User: The target is the preprotein translocase subunit SecA from Bacillaceae.

Target sequence: MYLVHFFENKIELLNQLLGSVPAVGEMITVKGRKGKVTDVNQIDDKHVHVQITVEKVVVKNKLTAADLAKKKKR

Starting nanobody, numbered sequentially along the chain: QVQLQESGGGLVEAGGSLRLSCLGSGLDADLLLMGWFRQAPGKEREFVASINRDGDTTNYADSVKGRFTISRDNAKNTVYLQMSSLKPEDTAVYYCAGVDSYYNFVWGQGTQVTVSS

The predicted pose of the binder on its target:
């Protein structure tokens, strides 16, 4: 059993009780948003810190001026 | 300081349903995370399901997805595992687990579930 803390950079998004340690490259869902595991740091036998990068999902939101600006930069 | 007590185990025929309950008691029984694990004879204890404090984030082992539902009632400090479409391989001792506000782990004593063919 693991207490897994999920971070994006230095910000903890959530923590969960899980039966296994997430693997790098694994896709997970965080509060309705998909994110990719980029790093796993097992602190001890019960505590794990996981870095994720949350995918941008334009289709999930109405287009806004901010969304169009992001598209121009990418 | 927090104590967990499982109930609702028993003998059930394959294809049947059973609802497990886990009552939290003691100081600080409003646990951040709660879940269910199980241990079949001769096997390691395995994860079944977990739920966060608000009840909006749940996780399930692949072997139980679509058949088991975890829920909690914070007013009663209770977590539930609704099991349906039970199979003989679901036979195990089911343990309630929790994580308190200091990130300490708490275990119940277990309840036996036996699924006959």
């Amino acid at each position: 059993m693991y207490l897994v803390h999920f971070f994006e950079n230095k910000i903890e998004l959530l923590n969960q009780l899980l039966g296994s340690v997430p693997a790098v490259g694994e896709m997970i869902t965080v509060k309705g948003r998909k994110g990719k595991v980029t790093d796993v740091n097992q602190i001890d036998d019960k505590h794990v810190h996981v870095q994720i990068t949350v995918e941008k999902v334009v289709v999930k939101n109405k287009l806004t001026a901010a969304d169009l600006a992001k598209k121009k930069k990418r | 300081q927090v104590q967990l007590q499982e109930s609702g185990g028993g003998l059930v025929e394959a294809g049947g349903s059973l609802r497990l309950s886990c009552l939290g008691s003691g100081l600080d029984a409003d646990l951040l995370l709660m879940g269910w694990f199980r241990q079949a004879p001769g096997k390691e204890r395995e994860f079944v399901a977990s739920i966060n404090r608000d009840g909006d984030t749940t996780n399930y082992a692949d072997s139980v997805k679509g058949r088991f539902t975890i829920s909690r009632d914070n007013a009663k400090n209770t977590v539930y595992l609704q099991m349906s479409s039970l199979k003989p391989e679901d036979t195990a001792v089911y343990y309630c687990a929790g994580v308190d506000s200091y990130y300490n782990f708490v275990w119940g004593q277990g309840t036996q579930v036996t699924v006959s063919s």

Advisor: All structures and binding changes here come from computer predictions, not laboratory measurements.

User: The first round swaps S50D in the binder's CDR2. What happens?

Advisor: It is disfavored by the calculation. Neither the start nor the variant can be placed reliably on the target, so contacts cannot explain why. The start stays.

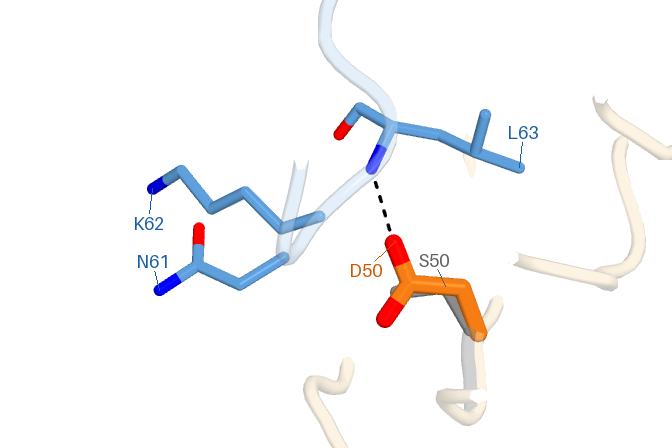
S50D near target N61, K62 and L63, with the old binder overlaid on the new pose (old side chain gray, new orange, target residues blue). Dashes in these pictures mark polar contacts in a single prediction; the text goes by what most predictions agree on, which may be fewer bonds.

User: What about N59K+F105I, in CDR2 and CDR3?

Advisor: The predicted effect is negative. The pair adds a positive charge and removes an aromatic ring, but the binding position is still uncertain, and neither swap can be singled out.

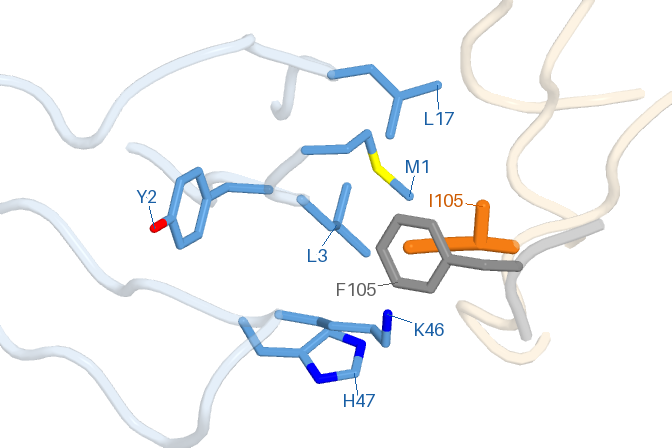
F105I with target M1, Y2, L3, L17, K46 and H47.

User: And G35I+S50D, in CDR1 and CDR2?

Advisor: This is expected to be a weaker binder than the start. Adding a branched side chain at 35 does not rescue the aspartate, and there is again no dependable interface to inspect.

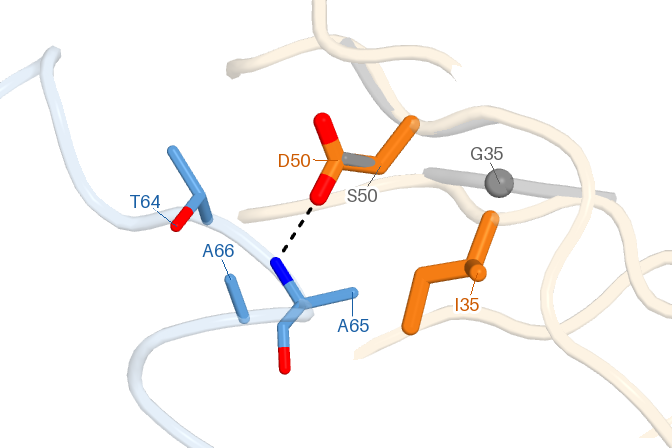
G35I+S50D near target T64, A65 and A66, with the old binder overlaid on the new pose.

User: How does T57M+N59V fare, both in CDR2?

Advisor: It is favored by the calculation and becomes the best design so far. A well-defined complex appears. Binder M57 rests against target F6, L14 and Q16, with a backbone hydrogen bond to Q16, while binder V59 meets target L18. Replacing polar side chains with nonpolar ones plausibly suits these hydrophobic strand residues, though the two swaps share the credit.

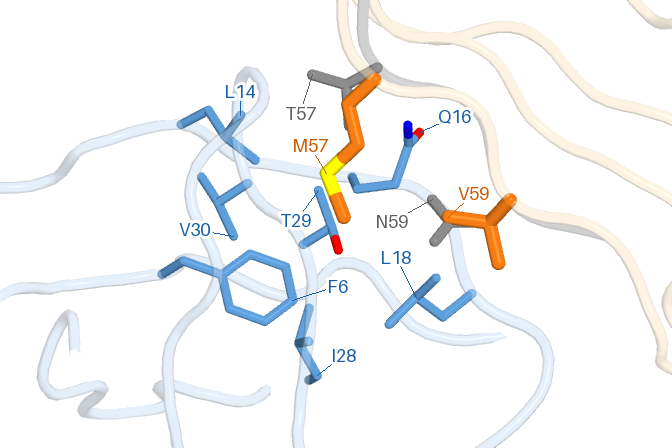
T57M+N59V with target F6, L14, Q16, L18, I28, T29 and V30, the old binder overlaid on the new pose.

User: Building on that, what does L33F+A97Y do?

Advisor: The predicted effect is strongly negative, and the binding mode becomes uncertain. Binder L33 in CDR1 lies against target N15, Q16 and L17 beforehand, and A97 in CDR3 just grazes target M1 and L17. The added rings may crowd the area around L17, but either could be responsible.

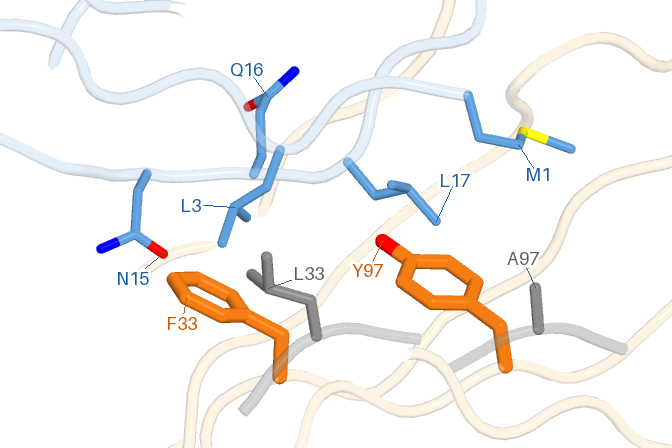
L33F+A97Y with target M1, L3, N15, Q16 and L17.

User: What comes of L33V+V59F?

Advisor: The prediction is essentially unchanged, so the pair is not kept. Binder V33 retains target Q16 and L17 and trades N15 for L3. F59 extends beyond target L18 to F6, Q16 and I28. Elsewhere, binder D56 gains a salt bridge to target K31, N52 a backbone hydrogen bond to target Q16, and M57 a contact with target V30, while binder Y103 leaves target H5. Broader contact does not guarantee a better prediction.

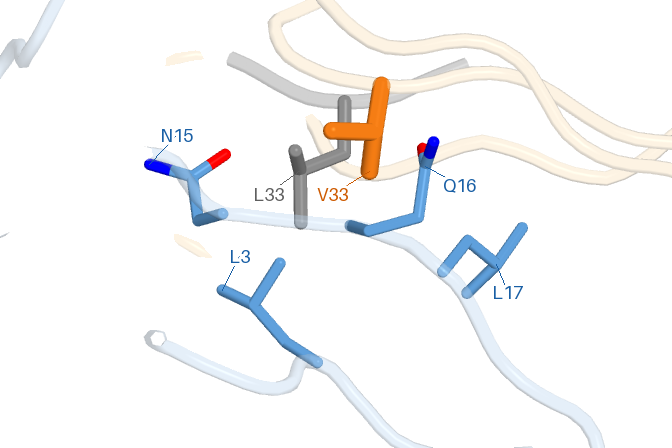
L33V with target L3, N15, Q16 and L17.

User: How about F105K on its own?

Advisor: It is expected to be a much weaker binder, with no reliable placement. The binder's F105 ring nestles among target M1, Y2, L3, L17 and K46. Lysine probably fails to replace that broad nonpolar surface, and it would bring a positive charge close to the target's K46.

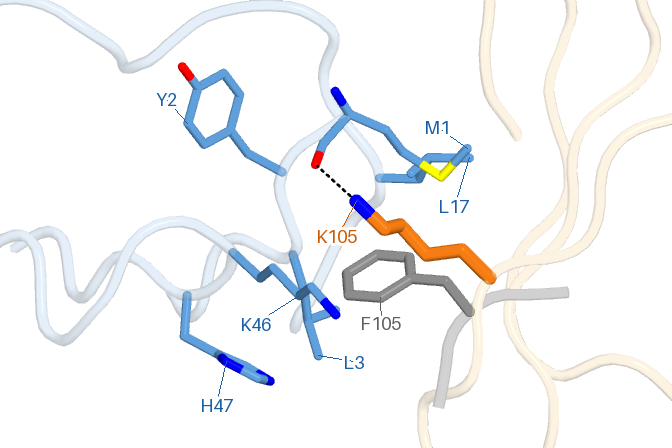
F105K with target M1, Y2, L3, L17, K46 and H47.

User: What is the outcome for L33P+Y103D?

Advisor: The predicted effect is positive, and this is now the best design so far. Binder P33 keeps leucine's contacts with target N15, Q16 and L17. In CDR3, Y103 leans on target L3 and H5, whereas D103 keeps L3, hydrogen-bonds to H5 and makes a backbone hydrogen bond to target H47. Binder V99 settles onto target L3 and L17, and M57 onto target V30, though binder F37 loses target L17. Proline may stiffen CDR1 while aspartate suits the histidines, but their contributions are not separated.

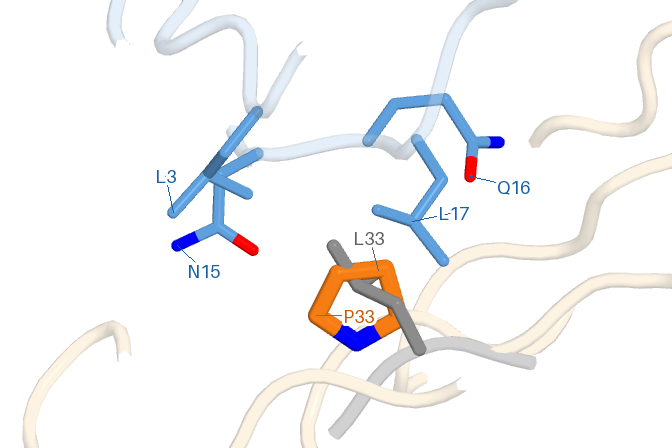
L33P with target L3, N15, Q16 and L17.

User: Does D30N+N52D change anything?

Advisor: The predicted effect is neutral, and neither swap carries forward. Binder position 30 has no persistent target contact either way. N52 only skims target L14, N15 and Q16, while D52 rests on L14 and forms a backbone hydrogen bond to Q16. Binder D56 gains a backbone hydrogen bond with target K31, but M57 loses target V30, so the changes may cancel.

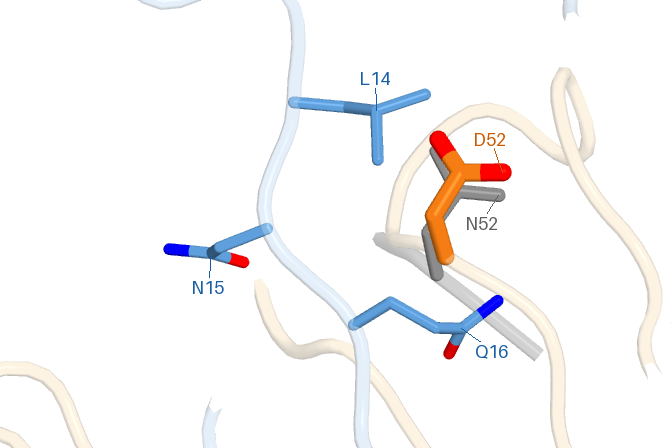
N52D with target L14, N15 and Q16.

User: Next is L32M+S50R. How does it do?

Advisor: The calculation strongly disfavors it, and the defined complex is lost. Binder L32 hardly reaches target N15, but S50 is closely engaged: it hydrogen-bonds to target Q16 and the backbone of L17, and also lies against L17. A long arginine in that snug spot is the likelier cause, although it is not tested alone.

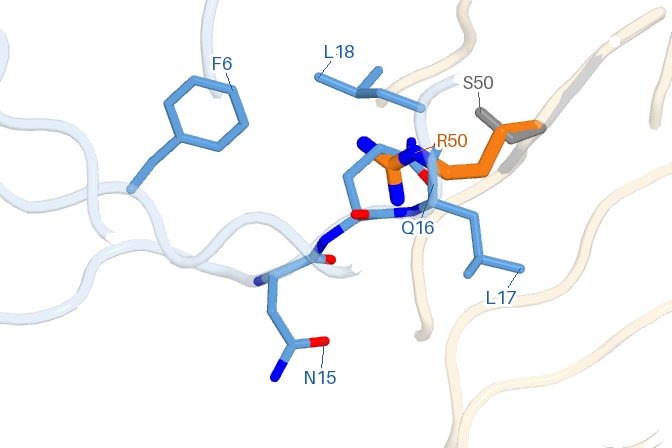
S50R with target F6, N15, Q16, L17 and L18, the variant overlaid on the earlier design's pose.

User: And I51V, in CDR2?

Advisor: It is expected to bind about equally well and is not adopted. Both side chains merely brush target Q16, so removing a methyl group seems to matter little, even though binder M57 slips off target V30.

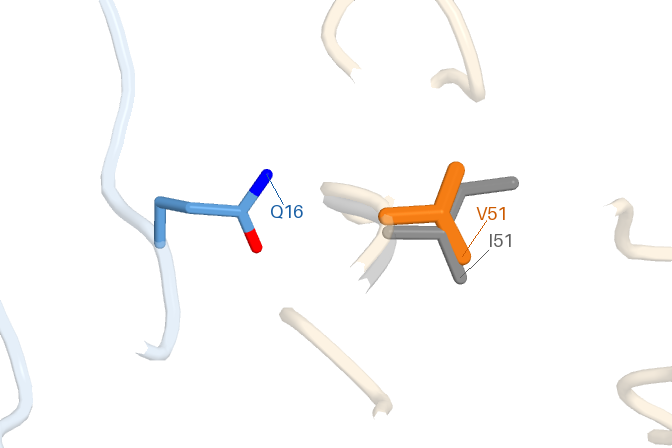
I51V with target Q16.

User: What does L32Y do?

Advisor: The calculation is indifferent, so leucine stays. Tyrosine, like leucine, makes only glancing contact with target N15, and binder F105 loses touch with target Y2. Position 32 appears to have room for a ring without benefiting from it.

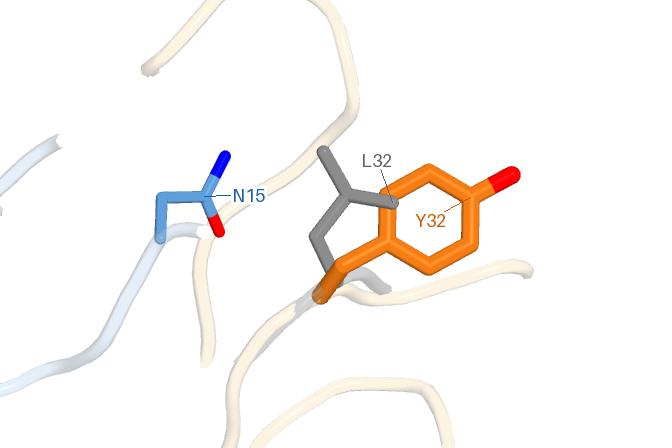
L32Y with target N15.

User: How does P33H+F105N compare?

Advisor: It is expected to be a far weaker binder. Binder H33 hydrogen-bonds to target N15 and touches L3, but gives up proline's contacts with Q16 and L17. N105 keeps target M1 and hydrogen-bonds to K46, but loses Y2, L3 and L17. Binder V99 also shifts from target L3 and L17 to K46, and binder S50 loses its bond to target Q16. The new hydrogen bonds apparently cannot make up for the lost nonpolar packing.

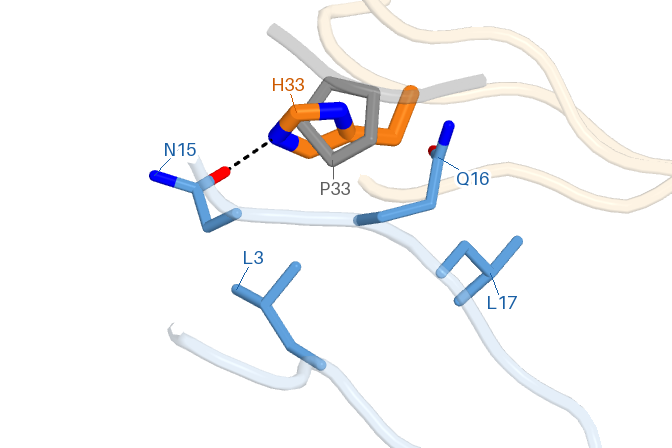
P33H with target L3, N15, Q16 and L17.

User: What about S50N alone?

Advisor: The predicted effect is large and negative, with no trustworthy complex. Asparagine can also form hydrogen bonds, but its amide is bulkier than serine's hydroxyl. The site beside target Q16 and L17 therefore seems to demand a particular size and geometry as well as polarity.

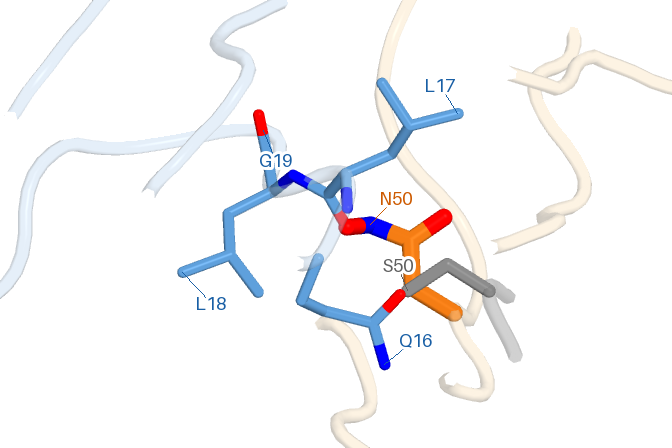
S50N with target Q16, L17, L18 and G19.

User: And S50F+I51V?

Advisor: This is heavily disfavored by the calculation, and the binder can no longer be placed with confidence. Since I51V alone is neutral, S50F is the probable cause. Its ring cannot make serine's side-chain hydrogen bonds at target Q16 and L17, and is likely too big.

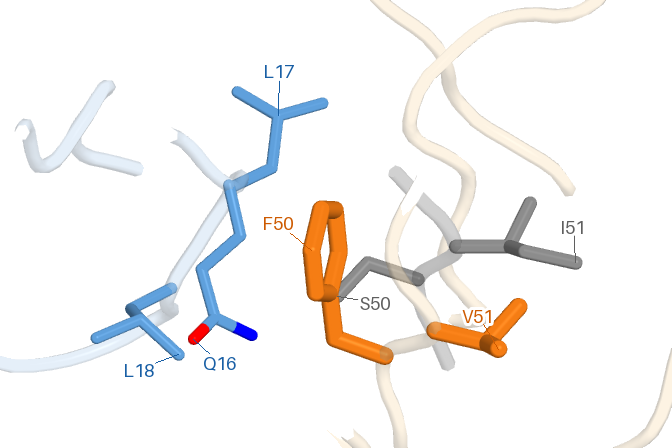
S50F+I51V with target Q16, L17 and L18.

User: What happens with L32E+S101R?

Advisor: It is expected to be a stronger binder and takes over as the best design so far. Binder E32 turns leucine's faint contact with target N15 into a hydrogen bond, a natural pairing of carboxylate and amide. Position 101 in CDR3 has no lasting target contact as serine or arginine. The new bond is the visible explanation, but a contribution from R101 cannot be excluded.

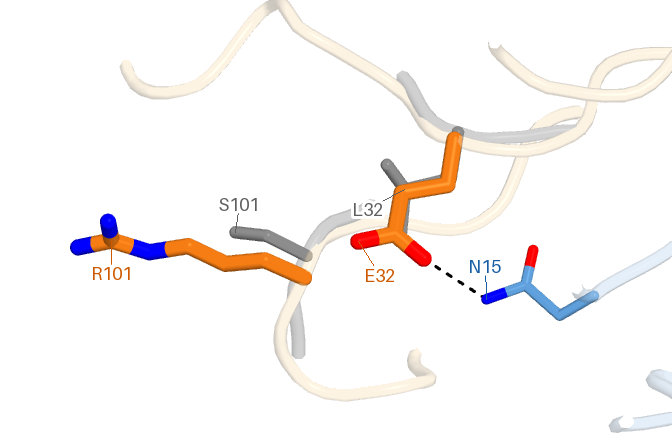
L32E+S101R with target N15.

User: How does R53E fare, in CDR2?

Advisor: The calculation favors it, making it the best design so far. Contacts do not explain this, as neither residue touches the target consistently. Reversing the charge might suit the target's lysine-rich sequence at a distance, but that is only a guess.

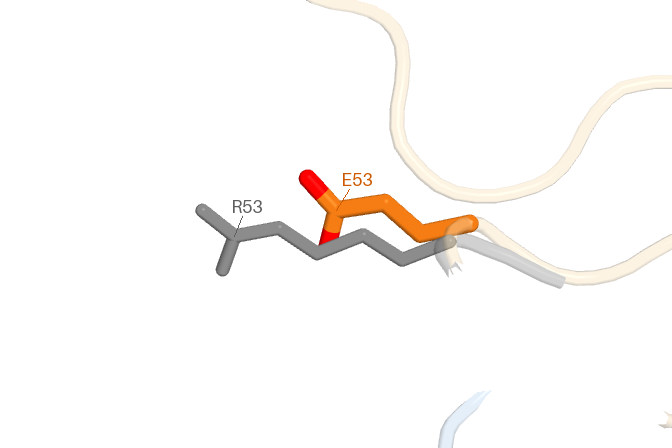
R53E, with no target residue close enough to be drawn.

User: What about P33K+A97P?

Advisor: The predicted effect is sharply negative, so both are dropped. Binder P33 lies across target L3, N15, Q16 and L17 in the best design so far. K33 loses Q16 and hydrogen-bonds to N15, while binder E32 loses its own bond to N15. P97 presses on target M1 but gives up alanine's light touch on L17, and binder S50 gains a backbone hydrogen bond to target Q16. Lysine may displace E32, or proline may distort the base of CDR3.

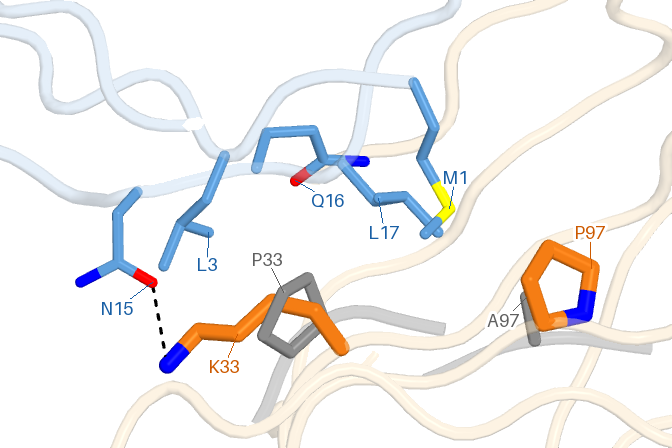
P33K+A97P with target M1, L3, N15, Q16 and L17.

User: And S50G+F105Y?

Advisor: This is expected to be a much weaker binder and is not kept. Binder G50 loses serine's hydrogen bonds and scarcely reaches target Q16 and L17. F105 sits against target M1, L3, K46 and H47, whereas Y105 sits against M1, L17 and K46 and hydrogen-bonds to the backbone of L3 and K46. Binder N52 gains a backbone hydrogen bond to target Q16. The missing serine hydroxyl is a plausible cause, but tyrosine's altered fit may also contribute.

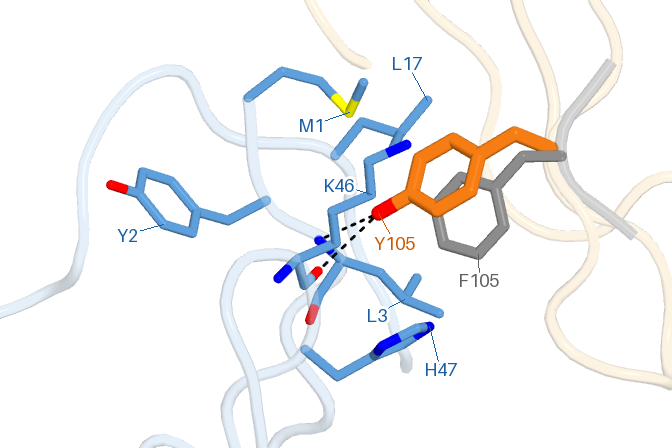
F105Y with target M1, Y2, L3, L17, K46 and H47, the old binder overlaid on the new pose.

User: Which design is best overall?

Advisor: The one carrying L32E+P33, from L32E+L33P, together with R53E+T57M+N59V+S101R+Y103D. It has a confidently modelled interface and is expected to be a far stronger binder than the start.

Final sequence: QVQLQESGGGLVEAGGSLRLSCLGSGLDADLEPMGWFRQAPGKEREFVASINEDGDMTVYADSVKGRFTISRDNAKNTVYLQMSSLKPEDTAVYYCAGVDRYDNFVWGQGTQVTVSS

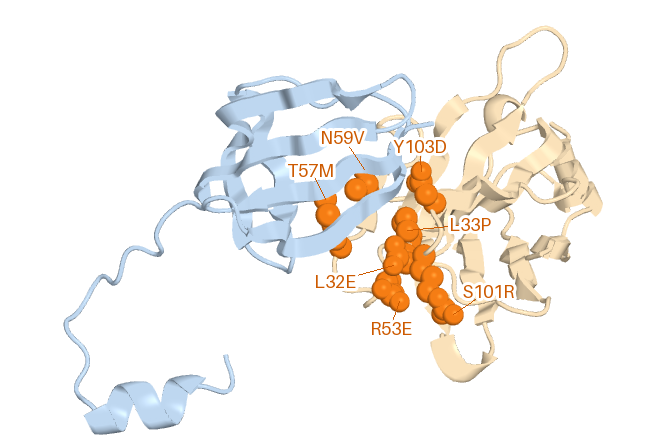
The whole final complex, with the target pale blue, the binder pale orange and side chains that differ from the start as orange spheres.

User: What does this target want from a binder?

Advisor: The predictions favor nonpolar cover around the target's L14 to L18 strand, with a few precisely placed hydrogen bonds. Binder M57 covers target F6, L14, Q16 and V30, and V59 covers Q16 and L18. Binder P33 and V99 cover target L3 and L17, and F105 fits among target M1, L3, K46 and H47. From the framework, binder F37 and W107 meet target M1, and binder F47 meets target L18 and G19.

For polar contacts, the predictions favor a small serine at binder 50, bonding to target Q16 and the L17 backbone. Acidic residues at binder 32 and 103 end up bonding to target N15 and H47, though each arrives alongside another swap. Glutamate is also favored over arginine at binder 53, without direct contact.

The calculation argues against replacing S50 or F105, since every variant that does so fares worse, with S50D, S50N and F105K tested alone. Binder 33 appears to prefer proline or an aliphatic side chain, as variants with phenylalanine, histidine or lysine there are strongly disfavored, always in pairs. Avoid gaining hydrogen bonds at the expense of the packing around target L3, Q16 and L17.